Engineer: At the centre of this site is a tyrosine on a strand of the target, the Sm domain of the probable small nuclear ribonucleoprotein Sm D1 from Caenorhabditis elegans. The binder is an antibody Fv, numbered sequentially along each chain.

The target is: KLVRFLMKLSHETVNIELKNGTQVSGTIMGVDVAMNTHLRAVSMTVKNKEPVKLDTLSIRGNNIRYIILPDPL

The starting antibody is: VH: QVQLVQSGAEVKKPGASVKVSCKASGYILTLAIINWVRQAPGQGLEWMGEIHFLNGDTYYDEKFQGRVTMTRDTSISTAYMELSRLRSDDTAVYYCARNSILGRPQFKYWGQGTTVTVSS VL: DIQMTQSPSFLSASVGDRVTITCRASQSVSNYLAWYQQKPEKAPKRLIYKISNLDSGVPSRFSGSGSGTEFTLTISSLQPEDFATYYCQQSYGNSVTFGQGTKLEIK

A model of the two together, with the target as the first chain:
């Protein structure tokens, strides 16, 4: 059930808000049950700074506060 | 189907504590974020904080920091909100609420409310 | 904290009227804006999420619009069951805040 939902997240473009206020937009390549999240085509905005583009980014699950999903999920 | 069922009404004296429970059911509870919102008689809605079911992380509104503790017990699918050092102006209906999954709090699902009365 | 100010605080209208309630945020809330209806002694019911998306089962006479700092809830033809208090709510900030509410009464 949880694993099936996490598999659906692959290839979704999402916004992730980290506990420190950093905003991350990117396309999910994978998510595990600890919510460790691997993204491509990333735009990362640290609070009060300009957006930075990254080819990939891995986010430890414990740094995530919210994942903003597309509505149909 | 998502449901949130809360514990019953409480009457407390100033200085005491109250602990309200919210039993959750439904799809992907593990990823739920349970929020607590209160409403004093004749007043509007006031957010108190949230707890993440997955890891127990909590975020409290500043006005309740130091008096509120939110916990959860995953084995019985239950979230708790404890408010200490009660004052008469803590008299309110306390609600638990959640979004569908993981997202920022726009509360689709609400508990029935728990009335807490604080009187001398 | 992001302040949410609703207007009007009280509104009296007749069945069939078009009703508009405005919500103003002290800073941009992006699309993290929802509207709730609350009847006496009941929990709030979400009507609209993400500014303009109607929840399932909500009548099409309800609509939401706006952007940035100013948002509206519209009831195109008021029905007797719409007598309630309405709240806007932002969830963009670190804390959630609600507007003070708009009590809608039937004339």
């Amino acid at each position: 059930k949880l694993v099936r939902f996490l598999m659906k997240l692959s290839h979704e473009t999402v916004n992730i808000e980290l506990k420190n206020g950093t905003q991350v937009s990117g396309t999910i390549m994978g998510v595990d049950v600890a919510m460790n999240t691997h993204l491509r085509a990333v735009s990362m905005t640290v609070k009060n700074k300009e957006p930075v583009k990254l080819d990939t980014l891995s986010i430890r699950g414990n740094n995530i506060r919210y994942i903003i999903l597309p509505d149909p999920l | 189907q998502v449901q949130l069922v809360q514990s019953g009404a409480e009457v407390k004296k100033p200085g005491a504590s109250v602990k309200v429970s919210c039993k959750a059911s439904g799809y992907i509870l593990t990823l739920a974020i349970i929020n607590w919102v209160r409403q004093a008689p004749g007043q509007g809605l006031e957010w108190m904080g949230e707890i993440h079911f997955l890891n127990g992380d909590t975020y409290y509104d500043e006005k309740f920091q130091g008096r509120v503790t939110m916990t959860r017990d995953t084995s019985i699918s239950t979230a708790y909100m404890e408010l200490s050092r009660l004052r008469s102006d803590d008299t309110a209906v306390y609600y638990c609420a959640r979004n569908s999954i993981l997202g920022r709090p726009q509360f689709k699902y609400w508990g029935q409310g728990t009335t807490v009365t604080v009187s001398s | 904290d992001i302040q949410m100010t609703q207007s009007p605080s009280f509104l009296s209208a007749s069945v069939g009227d078009r009703v508009t309630i405005t919500c103003r945020a002290s800073q941009s809330v992006s699309n993290y804006l929802a509207w709730y209806q609350q009847k006496p002694e009941k929990a709030p019911k979400r009507l609209i999420y993400k500014i303009s998306n109607l929840d399932s089962g909500v009548p099409s006479r309800f609509s939401g619009s706006g952007s940035g700092t100013e948002f509206t809830l519209t009831i195109s033809s008021l029905q007797p069951e719409d007598f309630a208090t309405y709240y806007c709510q932002q969830s963009y900030g670190n804390s959630v805040t609600f507007g003070q509410g708009t009590k809608l009464e039937i004339k």

How do they meet?

Analyst: Every structure and change in binding here is computed, and none is measured. That tyrosine, target Tyr66, lies against heavy-chain Ile33, Glu50, Arg104 and Pro105. Nearby, target Glu17, Lys19 and Arg65 form salt bridges with the antibody, while Leu2 and Phe5 offer a hydrophobic patch on a helix. The starting antibody is our reference until a design outranks it.

Engineer: What does heavy-chain Y59D, in CDR-H2, do?

Analyst: Computed binding goes down. Tyr59 rests against target Arg65, and with aspartate the antibody has no reliable placement. The charge suits arginine, but perhaps does not make up for the lost ring.

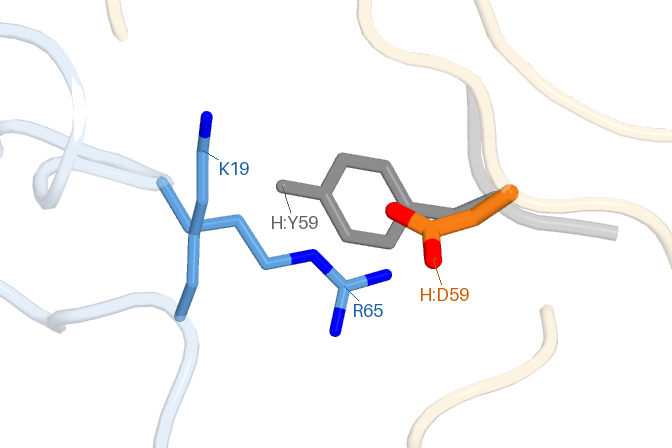
Heavy-chain Y59D, with the old side chain gray, the new one orange, and target Lys19 and Arg65 blue. Each close-up shows one of several predicted models, with close polar atoms joined by dashes; the text goes by what most predictions agree on, which may be fewer bonds.

Engineer: And heavy-chain Y59D together with light-chain N94W, in CDR-L3?

Analyst: Predicted binding is about unchanged, so the reference stays. Asp59 now forms a salt bridge with target Arg65. Where Asn94 only grazes that arginine, Trp94 lies against it and adds a backbone hydrogen bond. Since Y59D alone fares worse, the tryptophan appears to compensate, possibly by giving the arginine another aromatic face.

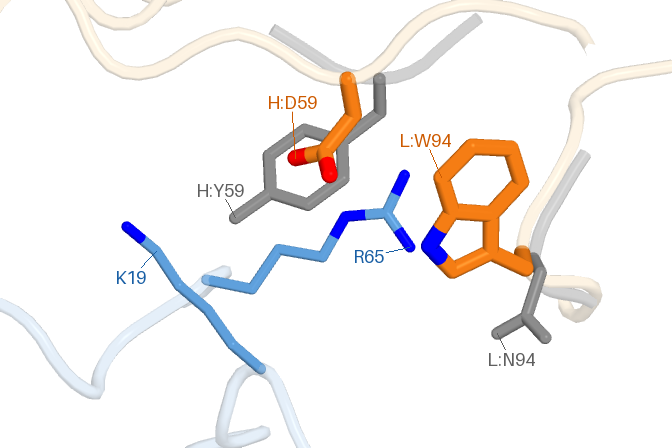
Heavy-chain Y59D and light-chain N94W with target Lys19 and Arg65.

Engineer: How about heavy-chain I28F, I101M and G103S?

Analyst: That design is expected to be a much weaker binder. In the reference, Ile28 of CDR-H1 and Ile101 of CDR-H3 both touch target Phe5, and Gly103 brushes target Tyr66 and Ile67. The new complex is too uncertain to read, and no single swap can be blamed.

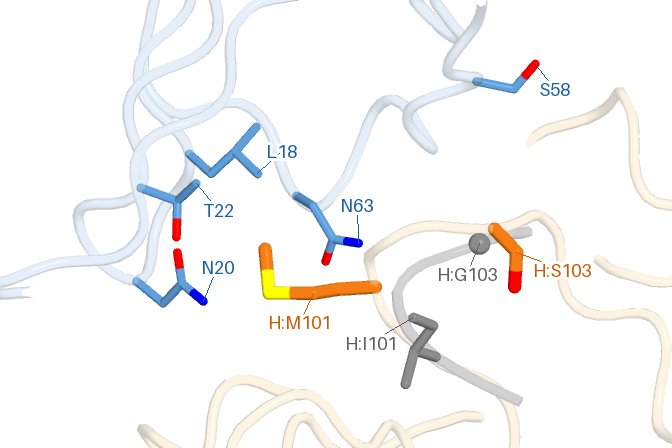
Heavy-chain I101M and G103S, old binder overlaid on the new pose, with target Leu18, Asn20 and Asn63.

Engineer: What happens with heavy-chain D57W, in CDR-H2?

Analyst: Predicted binding is sharply reduced. Asp57 pairs with the positive charge of target Lys19, which a bulky, neutral tryptophan cannot do. That loss is a plausible cause, though there is no dependable pose to confirm it.

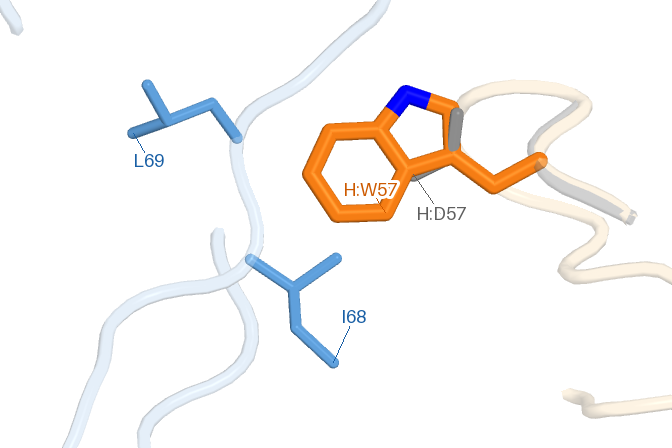
Heavy-chain D57W, old binder overlaid on the new pose, with target Ile68 and Leu69.

Engineer: What about heavy-chain G103T with light-chain Y32W?

Analyst: Computed binding goes up a lot, and this design becomes the reference. In CDR-L1, Trp32 keeps the tyrosine's contact with target Ile68, using a larger ring. Thr103 skims target Tyr66 and Ile67 as glycine does, and now Ile68 too. The backbone hydrogen bond to target Ile67 passes from heavy-chain Leu102 to Ile101, while Leu102 replaces Ile101 against target Phe5. Threonine may restrict the loop's flexibility and tryptophan may bury more surface, but their effects cannot be separated.

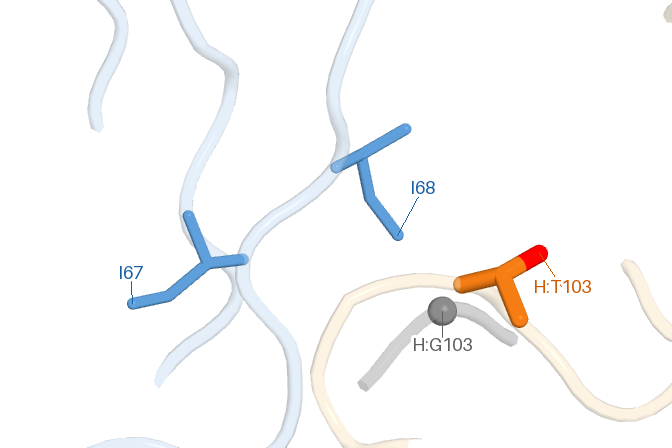
Heavy-chain G103T with target Ile67 and Ile68.

Engineer: On that background, what do heavy-chain R104V and P105Y do?

Analyst: They are predicted to destabilize the complex severely. In CDR-H3, Arg104 forms a salt bridge with target Glu17 and lies along Tyr66 and Ile68, while Pro105 meets the same tyrosine. Valine removes the charge, and replacing proline may loosen the loop, but the new contacts cannot be trusted.

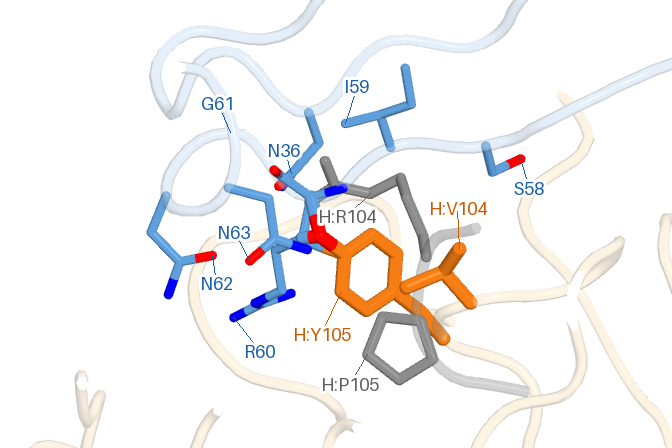
Heavy-chain R104V and P105Y, old binder overlaid on the new pose, with target Asn36, Arg60 and Asn62.

Engineer: And heavy-chain I33Y, D57W and P105V?

Analyst: Computed binding goes far down, with no convincing placement. Ile33, in CDR-H1, and Pro105 both sit against target Tyr66, and Asp57 holds target Lys19. D57W is already costly alone, so this says little about the other swaps.

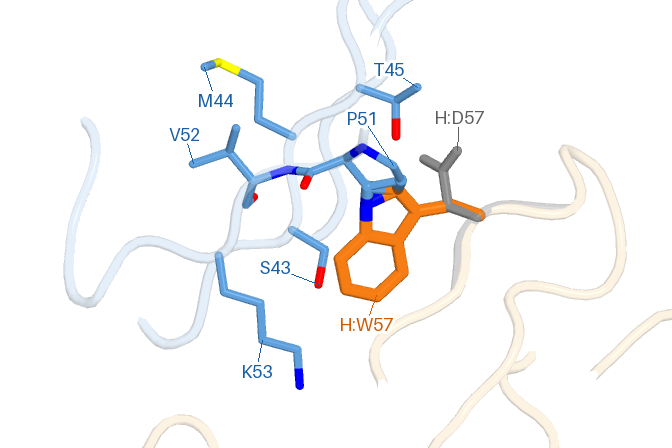
Heavy-chain D57W, old binder overlaid on the new pose, with target Met44, Pro51 and Lys53.

Engineer: How does heavy-chain I101H fare?

Analyst: It is expected to be a weaker binder. Ile101 contacts target Ile64 and shares a backbone hydrogen bond with Ile67. Histidine keeps neither and merely brushes target Pro72. Its fairly polar ring may be a poor match for this hydrophobic spot.

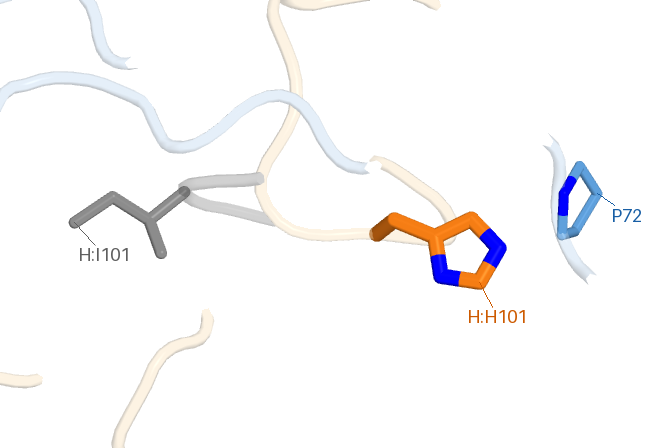
Heavy-chain I101H, old binder overlaid on the new pose, with target Pro72.

Engineer: What comes of heavy-chain I28L and R104K with light-chain N94S?

Analyst: Predicted binding is improved, and all three swaps enter the reference. Leu28 retains target Phe5 and also reaches Leu2. Lys104 preserves the salt bridge to target Glu17 and the packing against Tyr66 and Ile68. Ser94 keeps the backbone hydrogen bond that Asn94 makes to target Arg65 in the outgoing reference. Heavy-chain Ile101 also gains contact with target Tyr66. These conservative swaps may refine the fit, though none earns the credit alone.

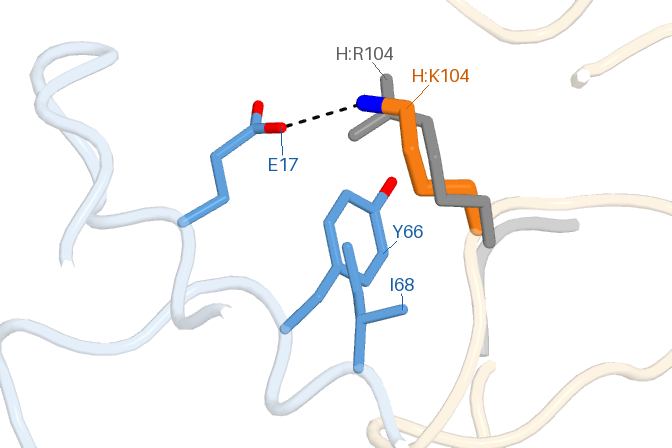
Heavy-chain R104K with target Glu17, Tyr66 and Ile68.

Engineer: What about heavy-chain T30M, in CDR-H1?

Analyst: Computed binding stays about level, and the reference keeps threonine. Thr30 sits against target Leu2, which the longer methionine hardly meets. Other contacts come and go, and may cancel out.

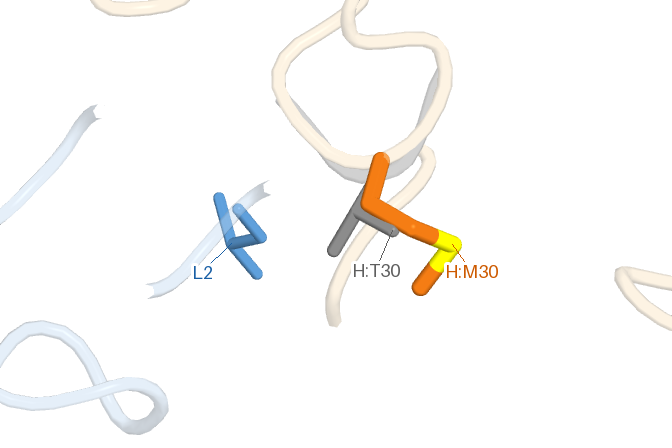
Heavy-chain T30M with target Leu2.

Engineer: And heavy-chain L31W and P105Y with light-chain K50Y?

Analyst: Predicted binding is greatly reduced. Leu31, in CDR-H1, covers target Leu2, Phe5 and Met35. Pro105 touches target Tyr66, and Lys50, in CDR-L2, pairs with target Asp71. Large aromatic groups may crowd the interface, and a charge is lost, but the pose is too doubtful to show which matters.

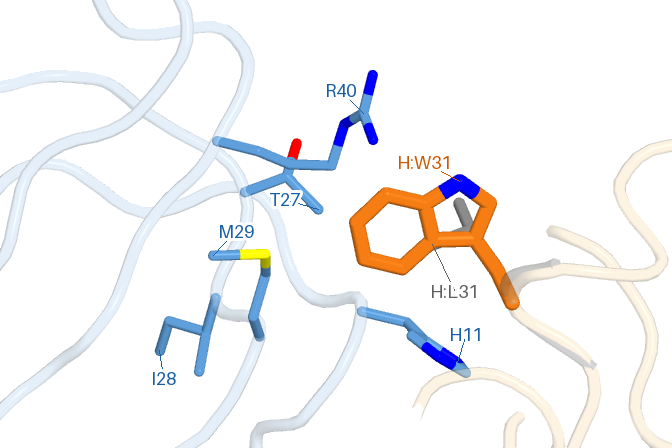
Heavy-chain L31W, old binder overlaid on the new pose, with target His11, Met29 and Arg40.

Engineer: What do heavy-chain H52Q, I101Y and L102I give?

Analyst: A far weaker binder is expected. In CDR-H2, His52 leans on target Arg65, whereas glutamine hydrogen-bonds to target Lys19 and the Ile64 backbone. Tyr101 leaves target Arg65 and Tyr66 for Phe5 and Met35. Ile102 keeps target Phe5, adds Leu9 and Ile67, and takes over the backbone bond to Ile67. Contacts remain plentiful, so they do not readily explain the drop.

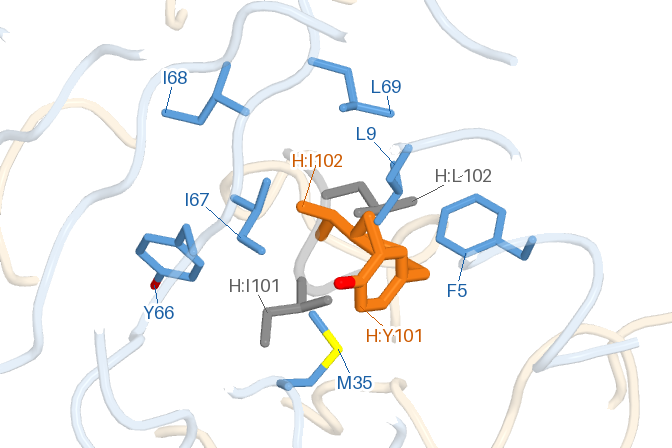
Heavy-chain I101Y and L102I with target Phe5, Leu9, Met35 and Ile67.

Engineer: How about heavy-chain L102A and P105L?

Analyst: The pair is predicted to destabilize the complex. Leu105 still meets target Tyr66, but Ala102 gives up target Phe5 and lies by Asp71. Heavy-chain Leu28 and Thr30 also lose target Leu2, suggesting poorer coverage of the helix.

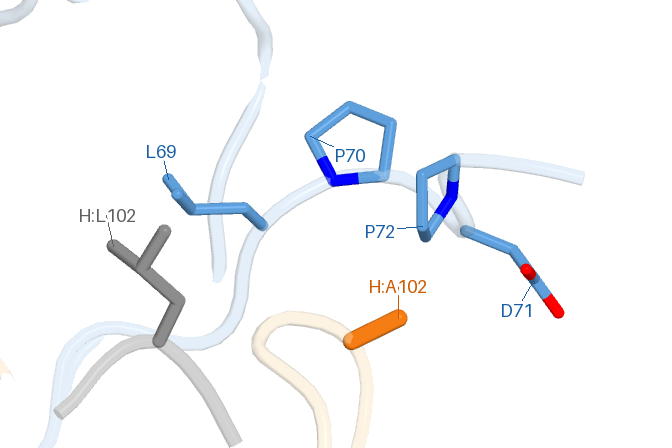
Heavy-chain L102A, old binder overlaid on the new pose, with target Leu69, Pro70, Asp71 and Pro72.

Engineer: And heavy-chain I101Y by itself?

Analyst: Predicted binding is essentially unchanged, so isoleucine stays. Tyrosine keeps target Arg65 and the backbone bond to Ile67, trading contact with Tyr66 for Met35, Ile64 and Ile67. A ring seems tolerable here when that bond survives. The earlier loss with this swap therefore probably involves H52Q, L102I or the combination.

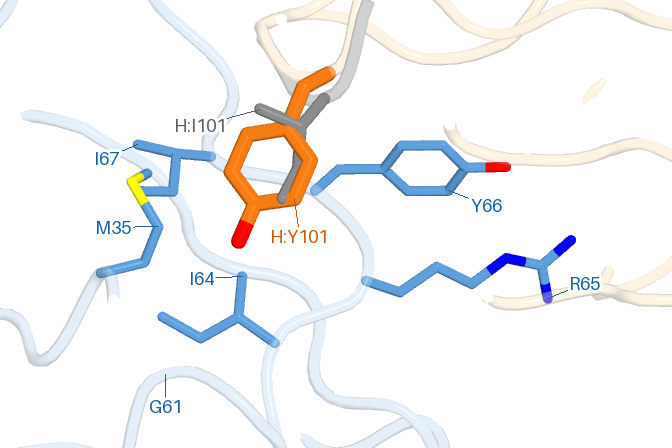
Heavy-chain I101Y with target Met35, Ile64, Arg65, Tyr66 and Ile67.

Engineer: What does heavy-chain L102F do?

Analyst: Computed binding goes up slightly, making this the reference. Leucine touches only target Phe5, while phenylalanine also reaches Leu9, Ile67 and Leu69, and its backbone hydrogen-bonds to that of Leu69. The larger side chain probably fills the hydrophobic space between helix and strand more fully.

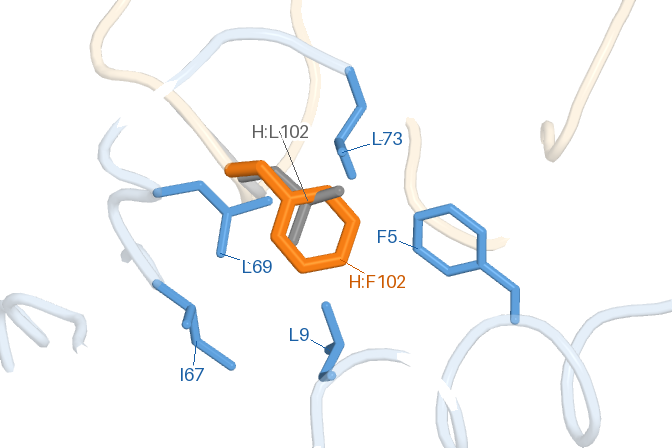
Heavy-chain L102F with target Phe5, Leu9, Ile67 and Leu69.

Engineer: Which design ranks highest overall?

Analyst: That one, which is expected to be a much stronger binder than the start and has a confidently modelled interface. It carries heavy-chain I28L, L102F, G103T and R104K, plus light-chain Y32W and N94S.

Its sequence is: VH: QVQLVQSGAEVKKPGASVKVSCKASGYLLTLAIINWVRQAPGQGLEWMGEIHFLNGDTYYDEKFQGRVTMTRDTSISTAYMELSRLRSDDTAVYYCARNSIFTKPQFKYWGQGTTVTVSS VL: DIQMTQSPSFLSASVGDRVTITCRASQSVSNWLAWYQQKPEKAPKRLIYKISNLDSGVPSRFSGSGSGTEFTLTISSLQPEDFATYYCQQSYGSSVTFGQGTKLEIK

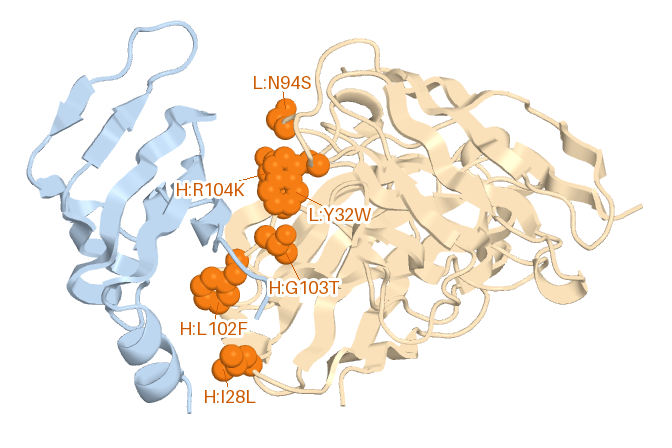
The final complex, target pale blue and binder pale orange, with side chains that differ from the start as orange spheres.

Engineer: So what does this target want from a binder?

Analyst: The predictions favor hydrophobic cover for the target's helix, with leucines at heavy-chain 28 and 31 and, by a small margin, phenylalanine at 102. They favor a CDR-H3 backbone bonded to target Ile67 and Leu69, with isoleucine or tyrosine at heavy-chain 101. Heavy-chain Thr103 and light-chain Trp32, near target Ile68, bring the largest predicted gain as a pair.

Around target Tyr66, the favored design keeps compact heavy-chain Ile33 and Pro105. It also matches the neighbouring charges: heavy-chain Glu50 to target Arg65, heavy-chain Asp57 to target Lys19, and heavy-chain Lys104 to target Glu17. Heavy-chain His52 and Tyr59 supply rings against the arginine.

In the heavy chain, the predictions argue against tryptophan at 57, histidine at 101 and uncompensated aspartate at 59. Shrinking 102, removing the charge at 104 and replacing Pro105 also accompany reduced predicted binding, though only in designs with several swaps, so those warnings are less certain.